# Designing a nanobody against CheW

The target is the purine-binding chemotaxis protein CheW from a Leptospiraceae bacterium.

Target sequence: MTRSQYLTFHLGSEDYGIEILNVKEIIQYSGVTNVPRTPDYVLGVINLRGNVVPVLDLLNLFGEDHIRQTKRTCIIIVEIEDAGEAMQAGLIVDEVDEVIGLGPDEIEKAPSFGSGTRTRFIKAMGKLGERFIILLDLTRIIAPDELHVFKDEGGGD

Starting nanobody, numbered sequentially along the chain: QVQLVESGGGLVQAGGSLRLSCAASGSILDINTMGWYRQAPGKQRDFLAVIGRSGRTDYADSVKGRFTISRDNAKNTAYLQMNSLKVEDTAVYYCAALDRGGVPSFYWGQGTQVTVSS

Computed backbone of the complex, before any changes:
């Protein structure tokens, strides 16, 4: 059982966490370029030092309304390696909170939460004192299969 | 906005010691958490140690007892004292910090090489 470090953030009415090793940087939200024919949860793209990075609206991905932007709104730039390829995305969130460590005794495997869209993206629940933190599975959020679906929705008939 | 500069890496004999430093600089700093990580060739980046603003620490089991993290809040600097070094400790060592000054920001340093020879 391995202790891991998580970046926590507020999104909607809940607290979420992602593994810190997948976080590249956090930037202030200042707009995106809209890209036609993408799923609703793809808010748009940004130019990050010459690279085009999709920005994902996690609330919309989870089946809720789009995130409401404020002066605290941030984009968390994450990266994973899948099949030897690095994949980057931005996650738009209400506010970044802190970095915490969670060990096995503080993490519960995510039992069935029913059939909601959000549950496929949850890897576990963390408990820190009285707080519950929803630990996300980044691979499921930005996996090649999800990107492949986007390409299949292109201008073809 | 925030820059992290690691120093103190280099070549050391097994059984020796090194002290790494990570200095954070910027206009408006409120460094919440600082930590040290490493990546050996062909491996994923591993967590080593983290220290919060209050001085609370947490360590990976693999380095507990040999490595000590500390910080100097006045200098916005974290240190990693590494004792009883082994060949297996050879890696690029990275600093990371969460800054809550102004817009919250998270940064990785560029890394510093530590090589432990037998």
């Amino acid at each position: 059982m391995t202790r891991s470090q998580y970046l926590t953030f507020h999104l909607g009415s809940e607290d979420y966490g992602i593994e810190i090793l997948n976080v590249k940087e956090i930037i202030q939200y200042s707009g995106v370029t809209n890209v036609p024919r993408t799923p609703d949860y793809v808010l748009g793209v940004i130019n990050l030092r010459g690279n085009v990075v999709p920005v994902l609206d996690l609330l919309n991905l989870f089946g809720e309304d789009h995130i409401r932007q404020t002066k605290r709104t941030c984009i968390i730039i994450v990266e994973i390696e899948d099949a030897g390829e690095a994949m980057q995305a931005g996650l738009i969130v209400d506010e970044v909170d802190e970095v915490i460590g969670l060990g096995p005794d503080e993490i519960e495997k995510a039992p069935s939460f029913g059939s909601g869209t959000r549950t496929r993206f949850i890897k576990a629940m963390g408990k820190l004192g009285e707080r519950f933190i929803i630990l996300l599975d980044l691979t499921r959020i930005i996996a090649p299969d999800e990107l492949h679906v986007f390409k299949d929705e292109g201008g073809g008939d | 906005q925030v820059q992290l500069v690691e120093s103190g890496g280099g070549l050391v004999q097994a059984g020796g010691s090194l002290r790494l430093s990570c200095a954070a600089s910027g206009s408006i700093l409120d460094i919440n958490t600082m930590g040290w990580y490493r990546q050996a060739p062909g491996k994923q980046r591993d967590f080593l140690a983290v220290i919060g603003r209050s001085g609370r620490t947490d360590y990976a089991d693999s380095v507990k007892g040999r490595f000590t993290i500390s910080r100097d809040n006045a200098k916005n600097t974290a240190y990693l004292q590494m004792n009883s070094l082994k060949v297996e400790d050879t890696a690029v060592y990275y600093c990371a910090a969460l800054d809550r000054g102004g817009v919250p920001s998270f940064y990785w340093g560029q890394g510093t090489q530590v090589t432990v020879s037998s």

All structures and binding effects described here are computed predictions, and none has been measured.

## CDR2 and CDR1 at the periphery

What does S54D do in the binder's CDR2? The mutant outperforms the starting design in silico and becomes the running best. Neither Ser54 nor Asp54 is in steady contact with the target, so the contacts do not explain the benefit of the added negative charge.

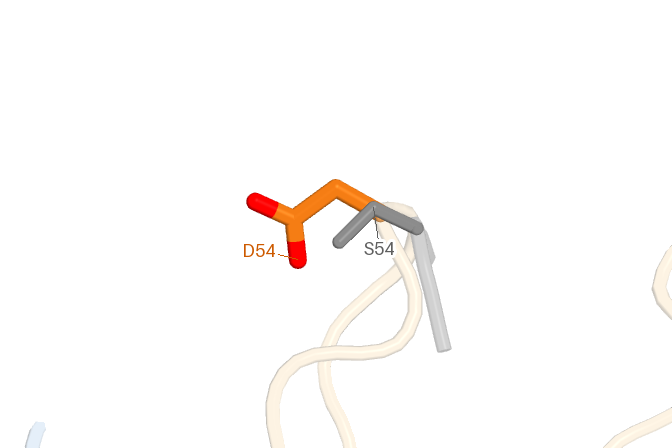
The S54D change has the old side chain in gray and the new in orange, with no target residue (blue in other close-ups) near enough to draw. Throughout, dashed lines are the polar contacts of just the one model drawn; the text follows the consensus of the predictions, so the two can differ.

How does N32H fare in CDR1? It is superior by the score and is carried forward. The binder's Asn32 only grazes target Glu98 and Val99, and His32 makes no lasting contact. Elsewhere, binder Val50 comes to rest against target Gln5, so the gain may be indirect.

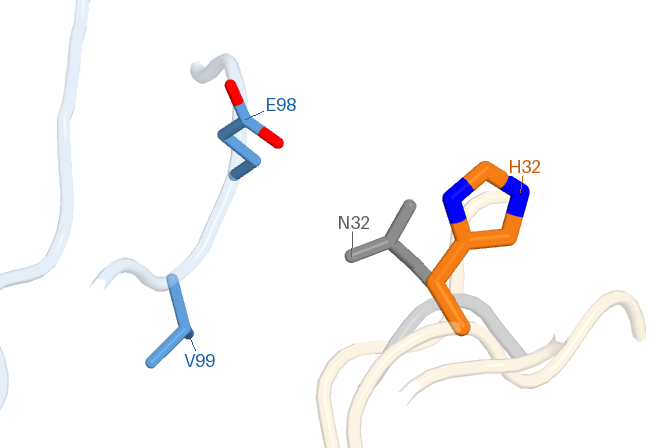
The N32H change is shown with target Glu98 and Val99.

## The hydrophobic contacts of CDR3 and CDR1

What follows from F106K in CDR3? This mutant underperforms badly in silico and is dropped. The ring of binder Phe106 lies against target Ile20, Val23 and Ile26, whereas with Lys106 the nanobody cannot be placed reliably. A charged amine is probably costly to bury among these nonpolar side chains.

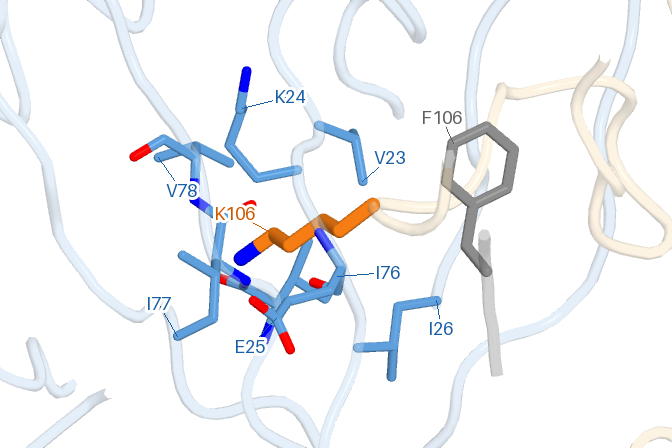
The F106K mutant is laid onto the earlier design's pose, with target residues including Val23, Lys24, Glu25 and Ile26.

How does T33S, in CDR1, compare? By the score it is about level with the running best, which keeps Thr33. The binder's threonine sits against target Val99, while serine, a methyl group smaller, hardly reaches it. Loosening this contact appears to cost little.

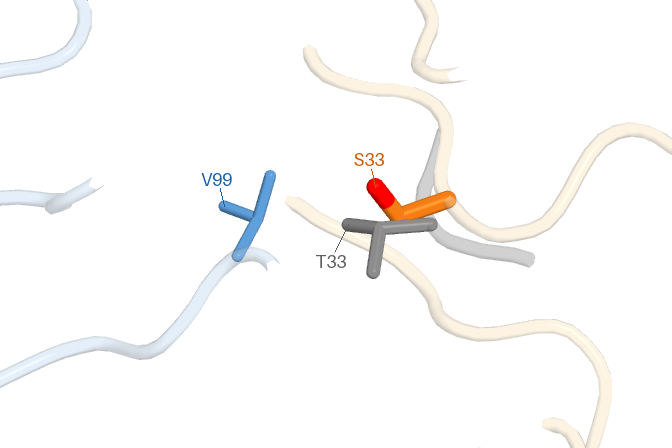
The T33S change appears beside target Val99.

## CDR2 and the target's N-terminus

What is the effect of D58Y? The result is far inferior by the score, so Asp58 stays. This binder aspartate rests against target Arg3, forms a salt bridge with it and hydrogen-bonds to target Gln5. Tyr58 yields no dependable model of the complex, which could reflect the lost charge, the added bulk or both.

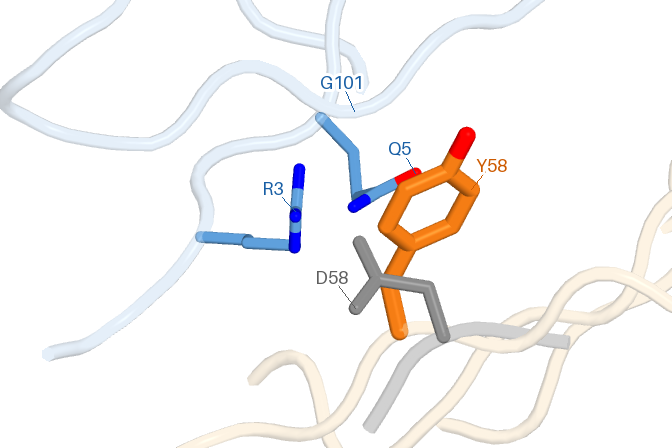
Target Arg3, Gln5 and Gly101 are drawn around D58Y.

And D58N, at the same position? It too underperforms by a wide margin in silico and is set aside. Binder Asn58 merely brushes target Arg3 and Gln5, without the salt bridge or hydrogen bond. Binder Leu98 also parts from target Val99, and binder Trp108 loses its packing against target Leu21 and Lys24, although binder Arg100 gains a salt bridge to target Glu95. Since asparagine is nearly the size of aspartate, the missing charge is the likely cause.

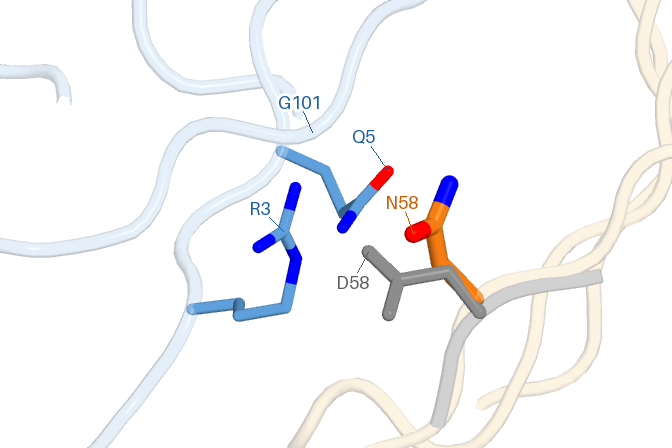
The D58N change is shown with target Arg3, Gln5 and Gly101.

## Around target Ile20, Ile26 and Val99

Where does F106V leave the design? It is inferior by the score, and Phe106 is retained. Binder Val106 still meets target Ile20 but no longer reaches Val23 or Ile26. Binder Trp108 loses its hydrogen bond to the backbone of target Val23 and its contact with Lys24, while binder Thr33 gains a hydrogen bond to the backbone of target Val99. Valine is nonpolar but seems too short to span the patch.

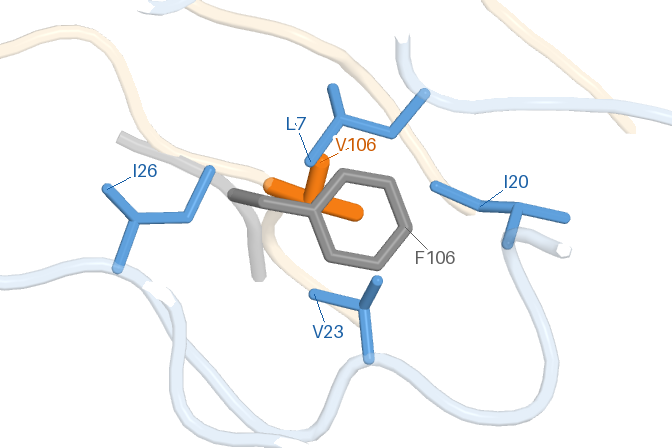
The F106V change appears with target Leu7, Ile20, Val23 and Ile26.

What about F106M? In silico it greatly underperforms the running best and is discarded. The contacts of binder Phe106 with target Ile20, Val23 and Ile26 give way to a complex too uncertain to interpret. Methionine is long and nonpolar but flexible, which suggests that the flat, rigid shape of the ring matters too.

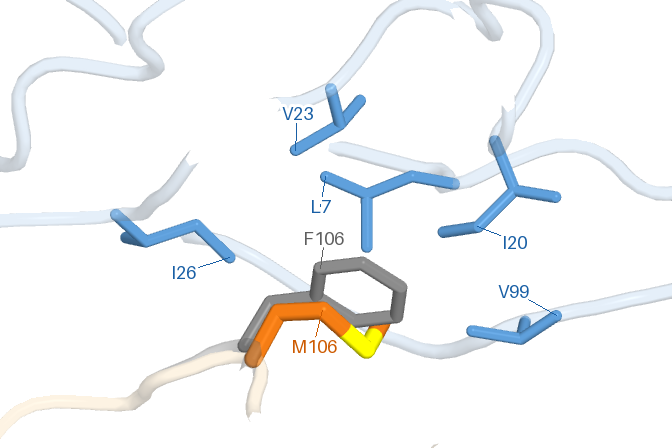
Target Leu7, Ile20, Val23, Ile26 and Val99 are drawn around F106M.

How does the design respond to T33L? The mutant is markedly inferior by the score and is not kept. Binder Thr33 fits against target Val99, but Leu33 leaves no trustworthy bound arrangement. Because serine is tolerated here, leucine may be too bulky, or the hydroxyl shared by serine and threonine may matter.

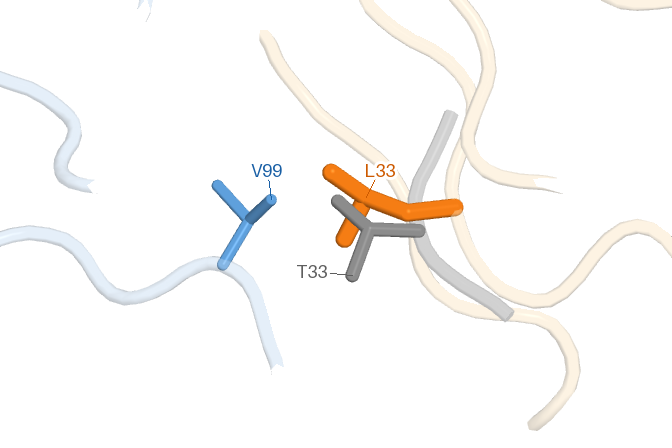
The T33L change is shown next to target Val99.

What comes of S105G in CDR3? It outperforms the running best in silico and is adopted. Binder Ser105 and Gly105 both just skim target Ile26. Elsewhere, binder Arg100 loses its hydrogen bond to the backbone of target Val96, binder Pro104 leaves that same valine, and binder Trp108 separates from target Leu21. These losses do not account for the gain, though glycine may let the loop take a less strained shape.

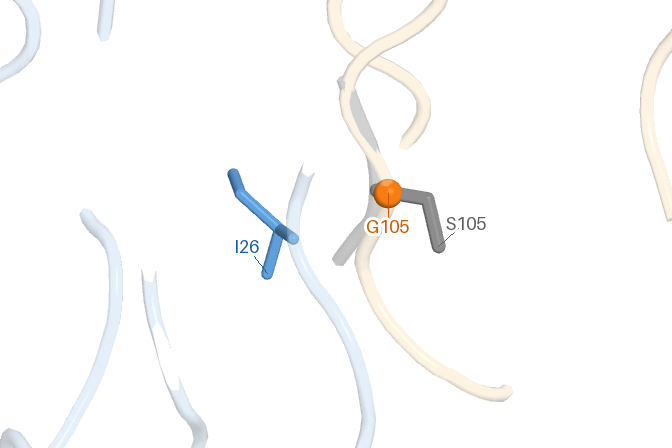
The S105G change appears beside target Ile26.

With Gly105 in place, how does F106R fare? By the score it is far inferior, and the running best stands. Binder Phe106 covers target Ile20, Val23 and Ile26, while the Arg106 mutant has no convincing placement on the target. Arginine has a flat end group, but its charge, like that of lysine, probably suits this nonpolar surface poorly.

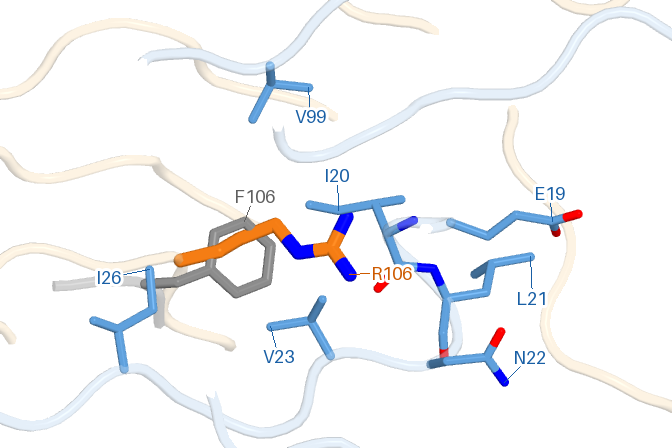
The F106R mutant is laid onto the earlier design's pose, with target residues including Ile20, Val23 and Ile26.

## CDR2 opposite target Glu98 and Arg3

What happens with G52K? This mutant is superior by the score and becomes the running best. Binder Gly52 has no stable contact with the target, whereas Lys52 forms a salt bridge with target Glu98 and a hydrogen bond to the backbone of Val99. New packing also appears between binder Leu98 and target Leu7, and between binder Trp108 and target Ile20. Lysine plausibly helps by carrying a positive charge far enough to reach this acidic strand.

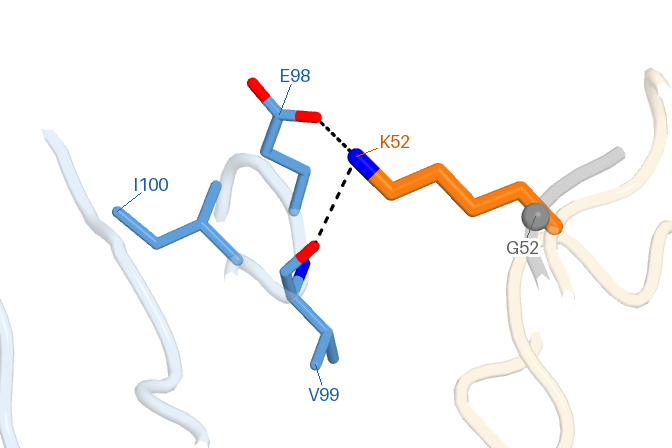
The G52K change is shown with target Glu98, Val99 and Ile100.

What does D58N do in a design that carries Lys52 and Gly105? Again it underperforms heavily in silico, and Asp58 remains. Binder Asn58 hydrogen-bonds to target Arg3, but the salt bridge, the close packing and the bond to target Gln5 are gone. A neutral hydrogen bond appears to be a poor substitute for the charge pair.

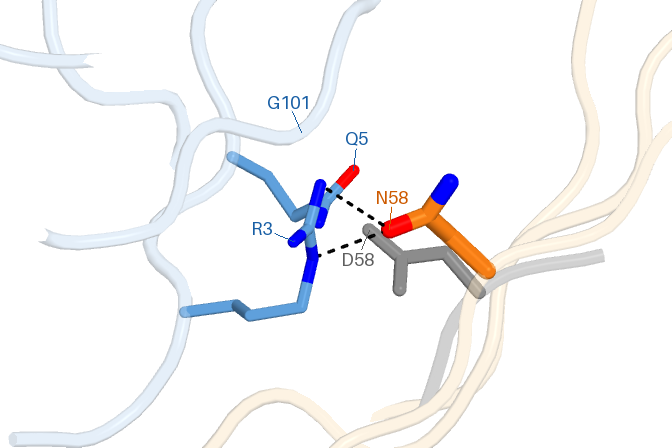
Target Arg3, Gln5 and Gly101 are drawn around D58N.

## CDR1 and CDR3 along the acidic strand

How does H32M compare with the running best? The two perform about equally in silico, and His32 is kept. By now binder His32 leans against target Glu98, while Met32 has no persistent contact. Binder Arg100 gains a salt bridge to target Glu95 as binder Val50 loses touch with target Gln5, so gains and losses may offset each other.

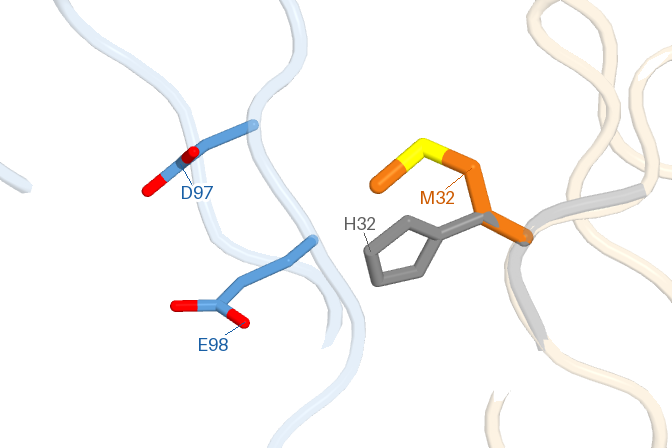
The H32M change appears with target Asp97 and Glu98.

What results from R100P in CDR3? The score is essentially unchanged, and the running best keeps Arg100. That binder arginine hydrogen-bonds to the backbone of target Asp97, a residue that Pro100 scarcely touches. Binder Pro104 gains contact with target Ile26, while binder Val50 and Val103 lose theirs with target Gln5 and Gln28, respectively. The arginine's hydrogen bond therefore seems dispensable.

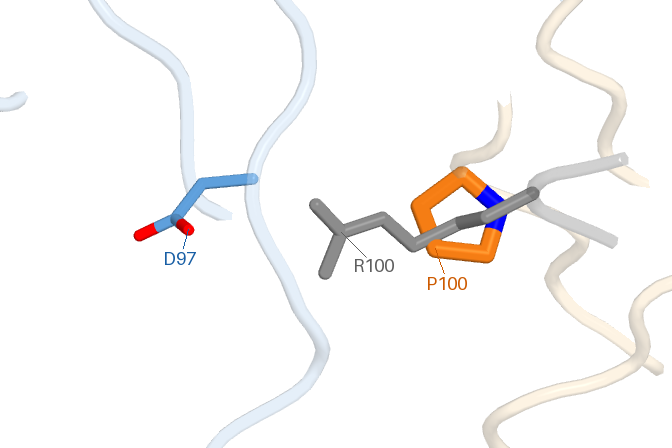
The R100P change is shown beside target Asp97.

## The whole interface

The best design overall carries N32H/G52K/S54D/S105G. It far outperforms the starting nanobody in silico, and its interface is predicted with confidence.

Final sequence: QVQLVESGGGLVQAGGSLRLSCAASGSILDIHTMGWYRQAPGKQRDFLAVIKRDGRTDYADSVKGRFTISRDNAKNTAYLQMNSLKVEDTAVYYCAALDRGGVPGFYWGQGTQVTVSS

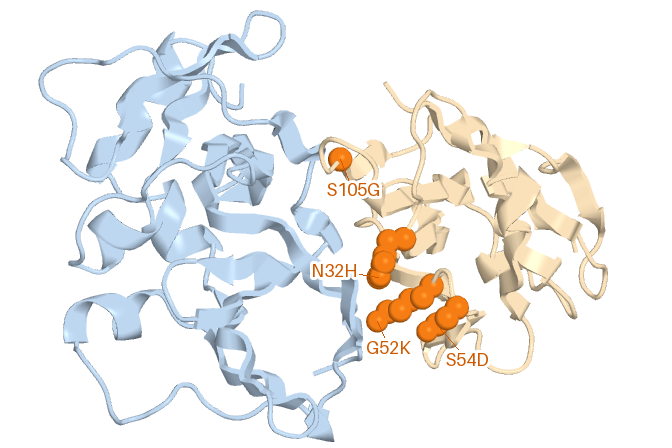
The final complex shows the target in pale blue and the binder in pale orange, with side chains that differ from the start as orange spheres.

The predictions favor a binder anchored by a ring and an acid: Phe106 on the hydrophobic patch of target Ile20, Val23 and Ile26, and Asp58 against target Arg3 and Gln5. They also favor a long, positive side chain at binder position 52, where lysine pairs with target Glu98. Binder Tyr37, Arg45, Phe47, Val50, Leu98, Val103 and Trp108 add to the modelled interface, but their preferences are untested.

Binder His32, Asp54 and Gly105 are favored for reasons the contacts leave unclear, and methionine at 32 or proline at 100 makes little difference. Binder position 33 does best with a small side chain, threonine or serine, beside target Val99. To preserve predicted binding, avoid leucine there, neutral replacements for binder Asp58, and charged or aliphatic replacements for binder Phe106.